# Side-chain changes at the interface of a minibinder with sugar phosphatase YfbT

Target, sugar phosphatase YfbT from Acidobacteriota: MTQLDCAALLFDMDGVLINSTPAVARVWRRWAADHGFDPDEVIAHAHGRPSLATIREYLPNSDHEAENREVERREIEDLEGVVPLPGALDLLRRLPESRWTIVTSSTRPLAEVRIRAAGLPLPKNLITSNDITHGKPHPEPYLKAAAILGFPPAACIIFEDVPAGIRSGKAAGGKVIAFTTTVQEPDLRAAGADWVLESCANVRLVSSNEKLRLYLAES

Starting design, a 91-residue minibinder: DRERFKRFIRDLEILLKRIKKRGNKEEYNLVLIFLEALQKRAKRGDASRDDIKEFAASYARVLERFYEENGGDKEDIDYIKALFKEVLAMR

The two are predicted to dock like this:
């Protein structure tokens, strides 16, 4: 069992706090069918990647922003099966409001509906794609999250599930706990993860006075 | 040292104005994020000298990597290097 002290926790949304995989798969299946692509191929390609990356690869000559807005619209409308991941609600409920936020590659409208659908508390200072210029793996999202909470990035623990997010957190100077929700441990470690766990259920908040103290239940 | 911290913030604000005139949005955003983080921490009234050094160290690593990858105005790079050197040498 590992003990960590930190100032704040910065959480990715999908694959860290929320399971949205079935909903995302339904959207990409329909999108693939609409454009004449193999749905299983598109779903596999899109897994763990930004939606714009998938759109650019399959439709390089399209209006990528317009395609992305349509994908987002469908994601906002389809929340069936969006649930919290193990331990996410219990951990977030115990954290002081000033000591955590969510950092997502999703837009603000999509993030808010997914957080609510999962029954999770909405953070005071949510960081979304609407708040940044350069997304993951660029350090900006996690730099901005640390800044808005008022803590140095090096004093923050970042929670991620994909290599791009891990690289973003490491580039910002934070320490990264990675979850095996989306990608297997070797790729998480290769991206720079400091610890690899299964879920928030492996993270216990012990105290939250001057600093946050966490115990990690590694297996 | 409160007076050194106040000067450091003011010097970052000057740097931000110079970057804005050049129109480099990414550099501007990185410096703005750092300035806002320092201002928010200072407003809490619980910032220690070690906290300020930790902020500066975190930011210096990010900005150094940015300049290594993208370049920048030499005068501004030298200016910010001098600022970080002063802060990190604080006792």
């Amino acid at each position: 069992m590992t003990q960590l002290d930190c100032a704040a926790l910065l959480f990715d949304m999908d694959g860290v706090l929320i399971n949205s995989t079935p909903a995302v798969a339904r959207v990409w299946r329909r999108w693939a069918a609409d454009h004449g692509f193999d749905p299983d191929e598109v779903i596999a390609h899109a897994h763990g990647r930004p939606s714009l990356a998938t759109i650019r690869e399959y439709l390089p000559n399209s209006d990528h922003e317009a395609e992305n807005r349509e994908v987002e619209r469908r994601e906002i409308e389809d929340l069936e099966g969006v649930v919290p991941l193990p331990g996410a609600l219990d951990l977030l409920r115990r954290l002081p409001e000033s000591r955590w936020t969510i950092v997502t590659s999703s837009t603000r409208p999509l993030a808010e509906v997914r957080i609510r659908a999962a029954g999770l508390p909405l953070p005071k200072n949510l960081i979304t794609s609407n708040d940044i210029t350069h997304g993951k793996p660029h350090p900006e999202p996690y730099l901005k999250a640390a800044a808005i909470l008022g803590f140095p990035p090096a004093a923050c623990i970042i929670f991620e599930d994909v290599p791009a997010g891990i690289r973003s957190g490491k580039a910002a100077g934070g320490k990264v706990i990675a979850f095996t929700t989306t990608v297997q441990e070797p790729d998480l470690r290769a991206a720079g993860a400091d610890w690899v766990l299964e879920s928030c259920a492996n993270v216990r908040l012990v105290s939250s006075n001057e600093k946050l103290r966490l115990y990690l239940a590694e297996s | 040292d409160r007076e050194r911290f106040k000067r450091f913030i003011r010097d970052l604000e000057i740097l931000l104005k110079r970057i804005k005139k050049r129109g480099n949005k990414e550099e501007y955003n990185l410096v703005l994020i750092f300035l806002e983080a320092l201002q928010k921490r200072a407003k809490r009234g619980d910032a220690s000298r070690d906290d300020i050094k930790e902020f500066a160290a975190s930011y210096a690593r990010v900005l150094e990597r940015f300049y290594e990858e993208n370049g920048g105005d030499k005068e501004d790079i030298d200016y910010i290097k001098a600022l970080f050197k002063e802060v990190l040498a604080m006792r």

The site comprised a target helix carrying Glu140, Leu143, Lys144 and Ala147, the loops on either side of it, and nearby Pro153 and Ala172. Binder helix 2 ran from target His134 and His138 at one end to Phe151 at the other, while binder helix 3 covered target Leu143, Phe151, Pro152, Pro153 and Ala172. All structures and binding effects were computed, not measured, and may be in error. Each mutant was built on and compared with the best design so far, termed the reference.

## The Leu143 surface and positions beyond it

Provided L30V, F55L and R65K were present together, the binder's hold on the target was predicted to loosen. In the starting design, Phe55 of helix 3 lay against target Phe151 and Pro152. Leu30 of helix 2 grazed target His138 and Leu143, and Arg65 of helix 3 just reached target Ala171. The mutant could not be placed reliably on the target. Losing an aromatic ring beside a proline may have been costly, but the mutations were not separated, and the starting design remained the reference.

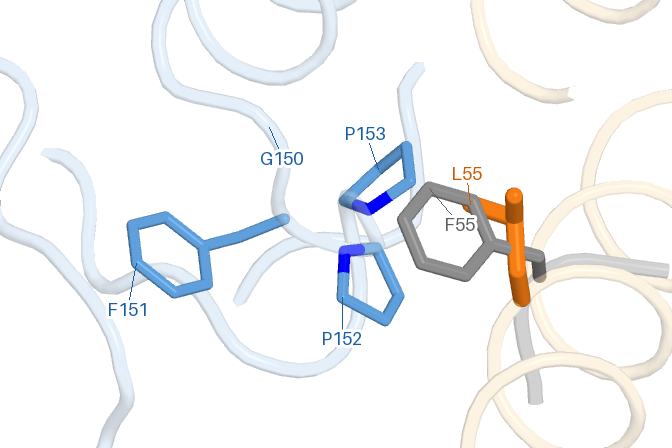
Binder mutation F55L, with the old side chain in gray, the new one in orange, and target Gly150, Phe151, Pro152 and Pro153 in blue. Here and below, any dashes link polar atoms that lie close in one sampled model; the discussion ignores those that don't recur across predictions.

Against the reference, R4E likely won on predicted binding. Position 4 lay in binder helix 1, and neither arginine nor glutamate made a lasting contact with the target, so the contacts did not explain the gain. The charge reversal may have acted through the binder's fold or through longer-range electrostatics. R4E was carried forward.

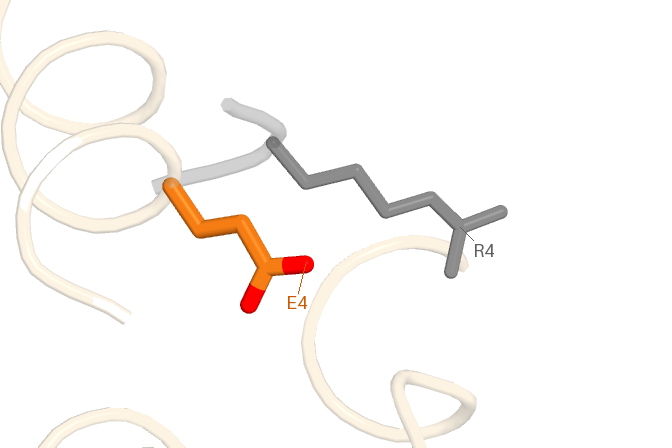
Binder mutation R4E, with no target residue near enough to be drawn.

The computed reading of N29V with V62A was a probable large loss in affinity. Binder Asn29, in helix 2, had formed a hydrogen bond with target Glu140, and Val62, in helix 3, had rested on target Leu143 and Ala172. A valine side chain cannot form that bond, and alanine offers less nonpolar surface. With no dependable model of the mutant complex, neither change could be singled out, and the pair was discarded.

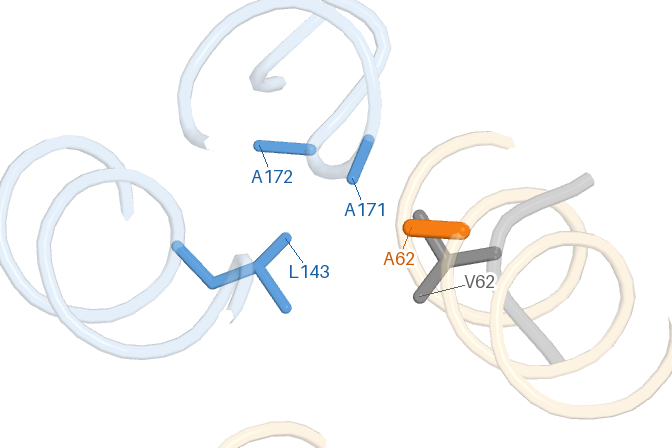
Binder mutation V62A beside target Leu143, Ala171 and Ala172.

## The Ala147–Pro153 patch and its flanks

The binder bearing K25S, Y59F and E86Q was predicted to engage the target far less tightly than the reference did. Of the residues replaced, only Tyr59 in helix 3 had a steady contact, with target Pro153; Lys25 in helix 2 and Glu86 in helix 4 had none. The mutations removed two charges and a hydroxyl while preserving the aromatic ring. No clear binding mode emerged, the old contacts offered little explanation, and the mutant was set aside.

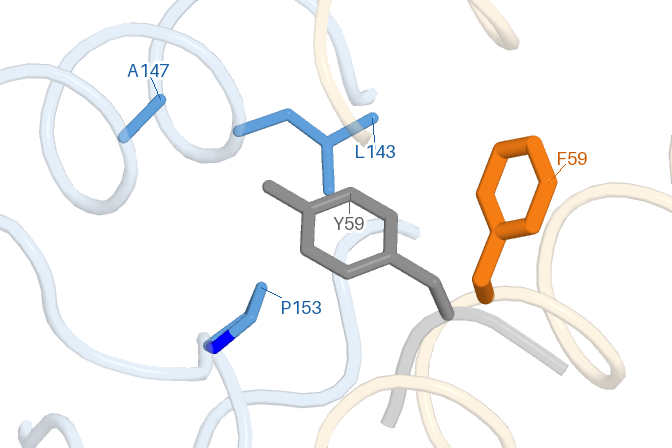
Binder mutation Y59F with target Leu143, Ala147 and Pro153.

For the mutant combining I33V and F55Y, modelled binding was much weaker than that of the reference. Binder Ile33, in helix 2, had leaned on target Leu143 and Lys144, while Phe55 had covered target Gly150, Phe151 and Pro152. Valine shortened one side chain, and tyrosine added a polar group to another that faced a largely nonpolar loop. Either could have disturbed the fit, but the mutant's position on the target was uncertain. The reference was retained.

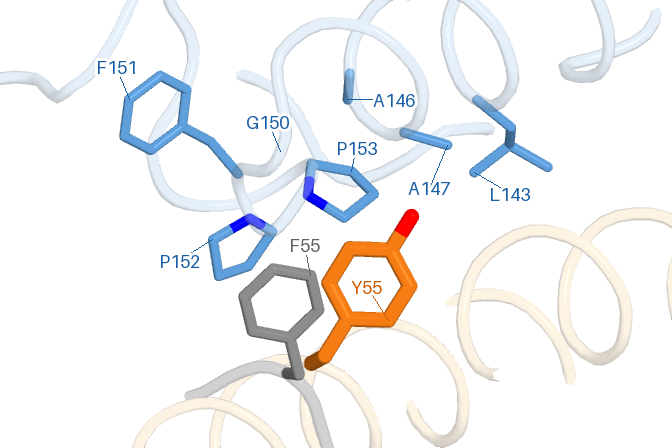
Binder mutation F55Y with target Leu143, Ala146, Ala147 and the stretch from Gly150 to Pro153.

With R65L alone, the binder's hold was expected to loosen sharply. In the reference, binder Arg65 lay against target Ala171, near the end of a helix. Leucine is shorter, branched and unable to form side-chain hydrogen bonds, and it gave no trustworthy bound arrangement. This suggested that nonpolar bulk could not replace the reach or polarity of arginine, which was kept.

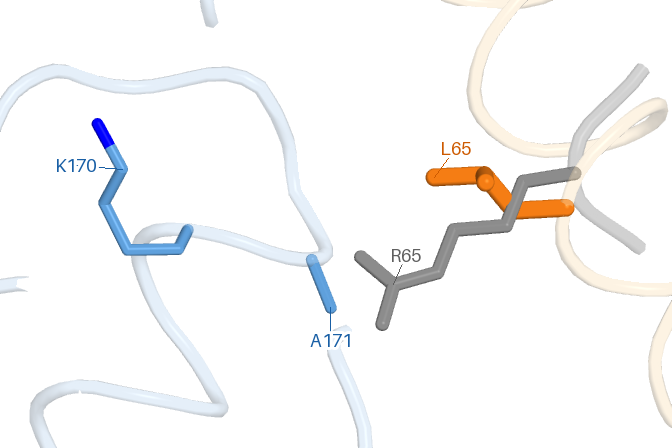
Binder mutation R65L near target Lys170 and Ala171.

Against the reference, R41K with Y59F likely lost on predicted binding, and by a wide margin. Binder Arg41, in helix 2, had only brushed target Gly150, and Tyr59 had met target Pro153. Both mutations were conservative, one preserving the positive charge and the other the ring, yet the complex could not be modelled with confidence. The contacts did not account for so large an effect, and the pair was not adopted.

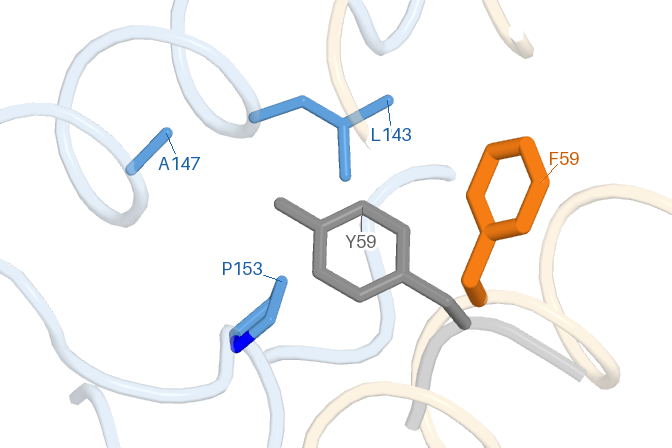
Binder mutation Y59F alongside target Leu143, Ala147 and Pro153.

The prediction for A37N was a probable steep fall in affinity. Binder Ala37, in helix 2, sat directly against target Ala147. Such a contact between alanines usually leaves little room, so a larger, polar amide may have crowded the helices or been buried without a partner. The mutant had no well-defined placement to confirm this, and alanine stayed.

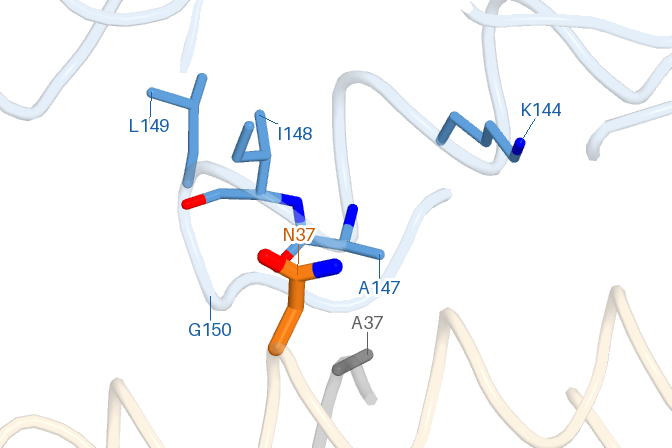
Binder mutation A37N, laid onto the earlier design's pose, with target Lys144, Ala147, Ile148, Leu149 and Gly150.

## The His134–Glu140 segment and binder helix 3

The binder bearing K25S, N29V and Y59F was predicted to engage the target far more tightly than the reference did. Ser25 formed a hydrogen bond with target His134, where lysine had made no steady contact. Val29 packed against target Glu140 in place of the asparagine hydrogen bond. Phe59 kept the contact with target Pro153 and also reached Leu143 and Ala147, a nonpolar setting suited to a ring without a hydroxyl.

Elsewhere, binder Glu26 now bonded to target His138 through a backbone hydrogen bond instead of the earlier side-chain one, and Leu30 settled on target His138 and Pro139. Binder Lys40 and Arg44 lost their contacts with target Gly150 and Phe151, respectively. Each mutation had already appeared in a poorly performing mutant, so the benefit seemed to depend on the combination. All three joined R4E in the reference.

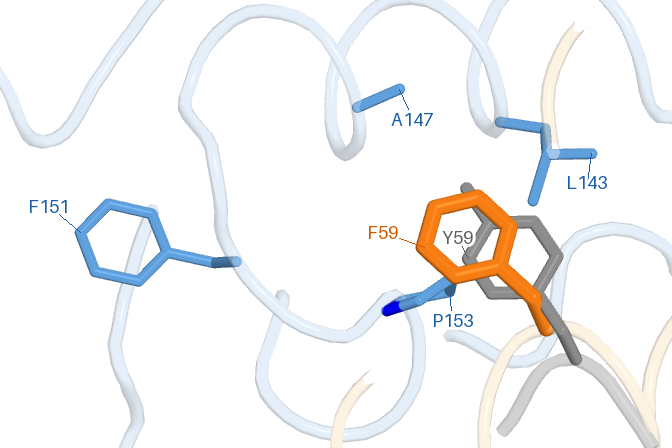
Binder mutation Y59F among target Leu143, Ala147, Phe151 and Pro153.

When the A56S mutant was assessed, its computed binding was much weaker than that of the new reference. Neither residue at this helix 3 position made steady contact with the target. However, binder Leu30, Phe55 and Ser58 lost contact with target Leu143, Gly150 and Pro152, respectively, while Ile33 gained contact with target Glu140. Serine is more polar and less favorable to helices than alanine, and may have altered the binder's own packing. The mutation was dropped.

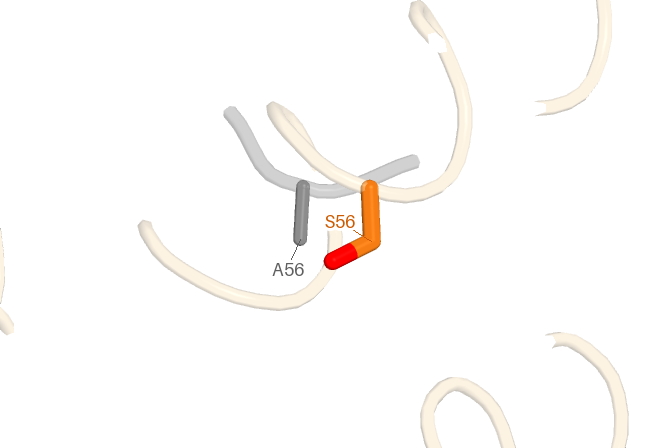
Binder mutation A56S, with no target residue close enough to appear.

Provided K6E, V62A and N70F were all present, the predicted hold on the target loosened greatly. Binder Val62 had touched target Leu143, Pro153 and Ala172, whereas Lys6 in helix 1 and Asn70 in helix 3 had no persistent target partner. The mutant yielded no reliable complex, so the smaller interface residue could not be distinguished from the charge reversal or the added ring as a cause. The reference was unchanged.

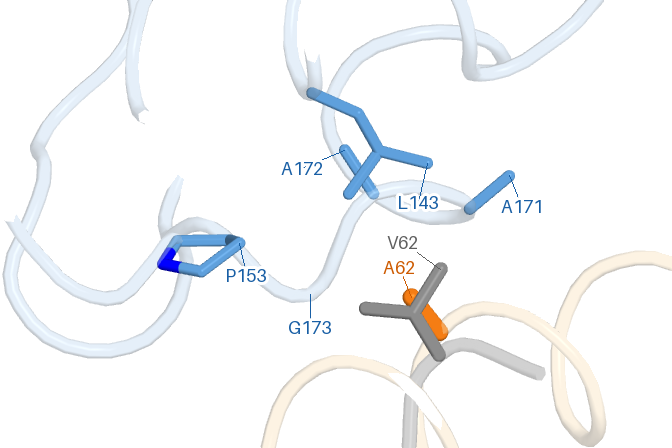
Binder mutation V62A with target Leu143, Pro153, Ala171, Ala172 and Gly173.

Against the reference, V62A with F84I likely won on modelled binding. Ala62 still met target Leu143 and Ala172 but no longer reached Pro153. Position 84, in binder helix 4, had no steady target contact before or after. Binder Leu30 and Ile33 both gained contact with target Glu140, suggesting a small adjustment in how the binder sat. Alanine was thus acceptable at position 62 in this setting, despite the earlier losses, although neither mutation could be credited alone. Both were carried forward.

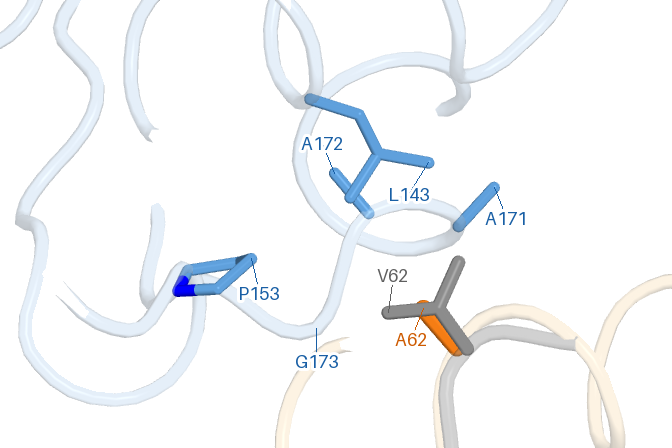
Binder mutation V62A shown against target Leu143, Pro153 and Ala171 to Gly173.

## The Gly150 and His134 edges

The computed reading of A37V, R41F and F59L together was a probable large drop in affinity. In the reference, binder Ala37 met target Ala147, Arg41 formed a hydrogen bond with the backbone of target Gly150, and Phe59 spanned target Leu143, Ala147 and Pro153. The mutations added bulk at the first position, removed the hydrogen-bond donor at the second and took the ring from the third. Any of these might have contributed, but no convincing bound structure was obtained. None was kept.

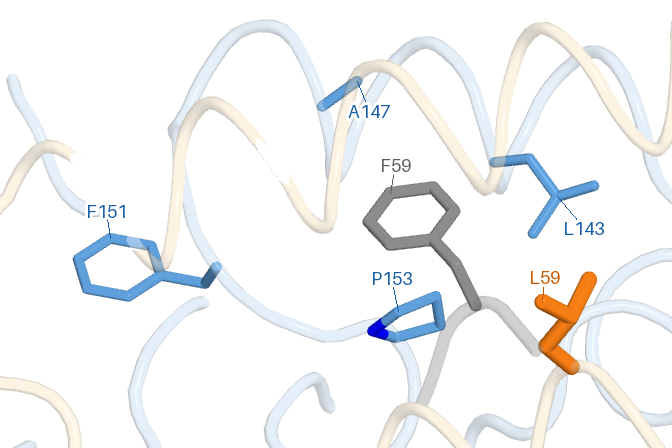
Binder mutation F59L with target Leu143, Ala147, Phe151 and Pro153.

The binder bearing K40R, R41K and D78E was expected to engage the target about as tightly as the reference did. Lys41 preserved the hydrogen bond to the backbone of target Gly150, consistent with either basic residue serving as donor. Arg40, in helix 2, skimmed target Ala147 and Ile148, where lysine had lacked a steady contact, and position 78 in helix 4 stayed out of the interface. All charges were conserved, and with no clear gain the reference stood.

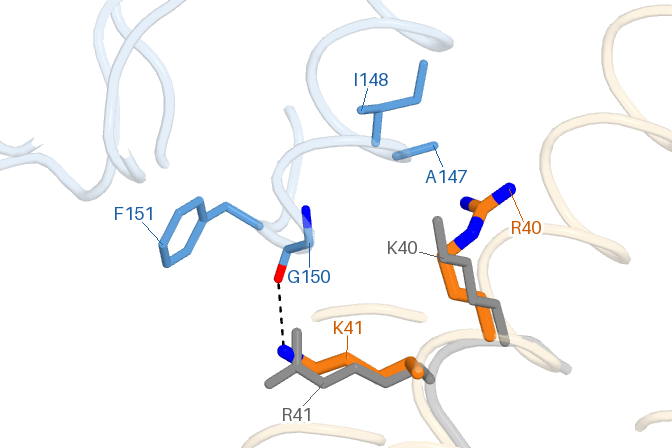
Binder mutations R41K and K40R near target Ala147, Ile148, Gly150 and Phe151.

For the S25H mutant, predicted binding was far weaker than that of the reference. Binder Ser25 had formed a hydrogen bond with target His134. Histidine can also form hydrogen bonds, but its larger ring may not have matched the spacing at this loop. The mutant could not be positioned with any certainty, and serine was retained.

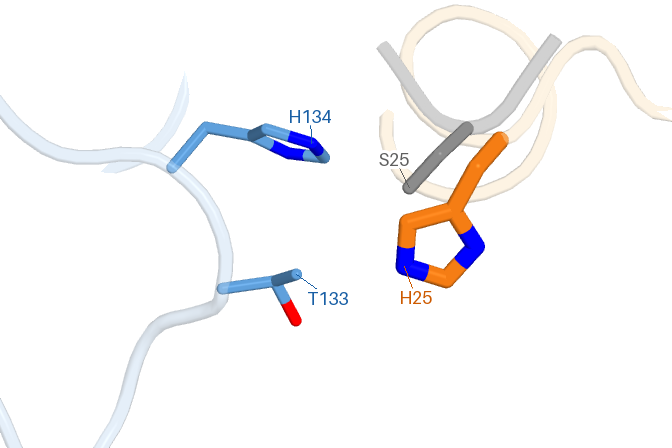
Binder mutation S25H beside target Thr133 and His134.

## The interface as a whole

The best design carried R4E, K25S, N29V, Y59F, V62A and F84I. It was predicted to bind far better than the starting design, and its interface was modelled with confidence.

Final design: DREEFKRFIRDLEILLKRIKKRGNSEEYVLVLIFLEALQKRAKRGDASRDDIKEFAASFARALERFYEENGGDKEDIDYIKALIKEVLAMR

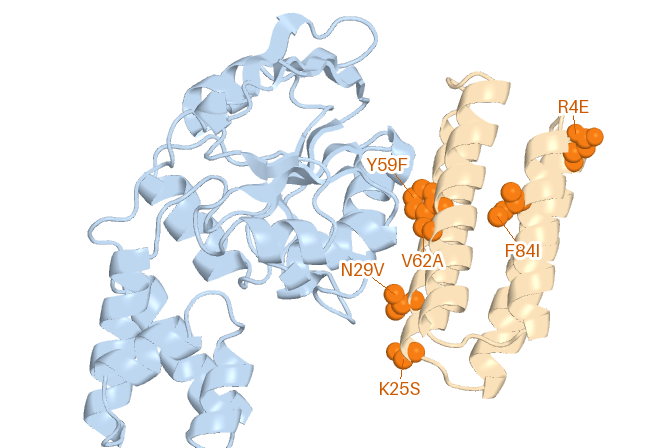
The final complex, with the target in pale blue, the binder in pale orange and the side chains that differ from the start as orange spheres.

The predictions favored a closely fitted nonpolar center. On binder helix 2, Val29, Leu30 and Ile33 supplied aliphatic side chains along target His138 to Lys144, and small Ala37 faced target Ala147. On helix 3, Phe55 covered target Gly150 to Pro152, Phe59 bridged target Leu143, Ala147 and Pro153, and Ala62 met target Leu143 and Ala172. Binder Phe66, never varied, added a ring against target His138 and Pro139.

Around this center, the favored design placed hydrogen bonds: from small, polar Ser25 to target His134, from arginine at position 41 (where lysine also served) to the target Gly150 backbone, and from Arg65 to the target Ala171 backbone. Binder Glu26 and Ser58 bonded to target His138 and Ala154 but were not tested.

The clearest changes to avoid, each predicted to be costly alone, were histidine at binder position 25, asparagine at 37, serine at 56 and leucine at 65. Glutamate at position 4 was favored despite lying outside the interface. Most other preferences came from combined mutations whose outcomes varied with their partners, so the predictions supported keeping Ser25, Val29 and Phe59 as a set, and Ala62 together with Ile84.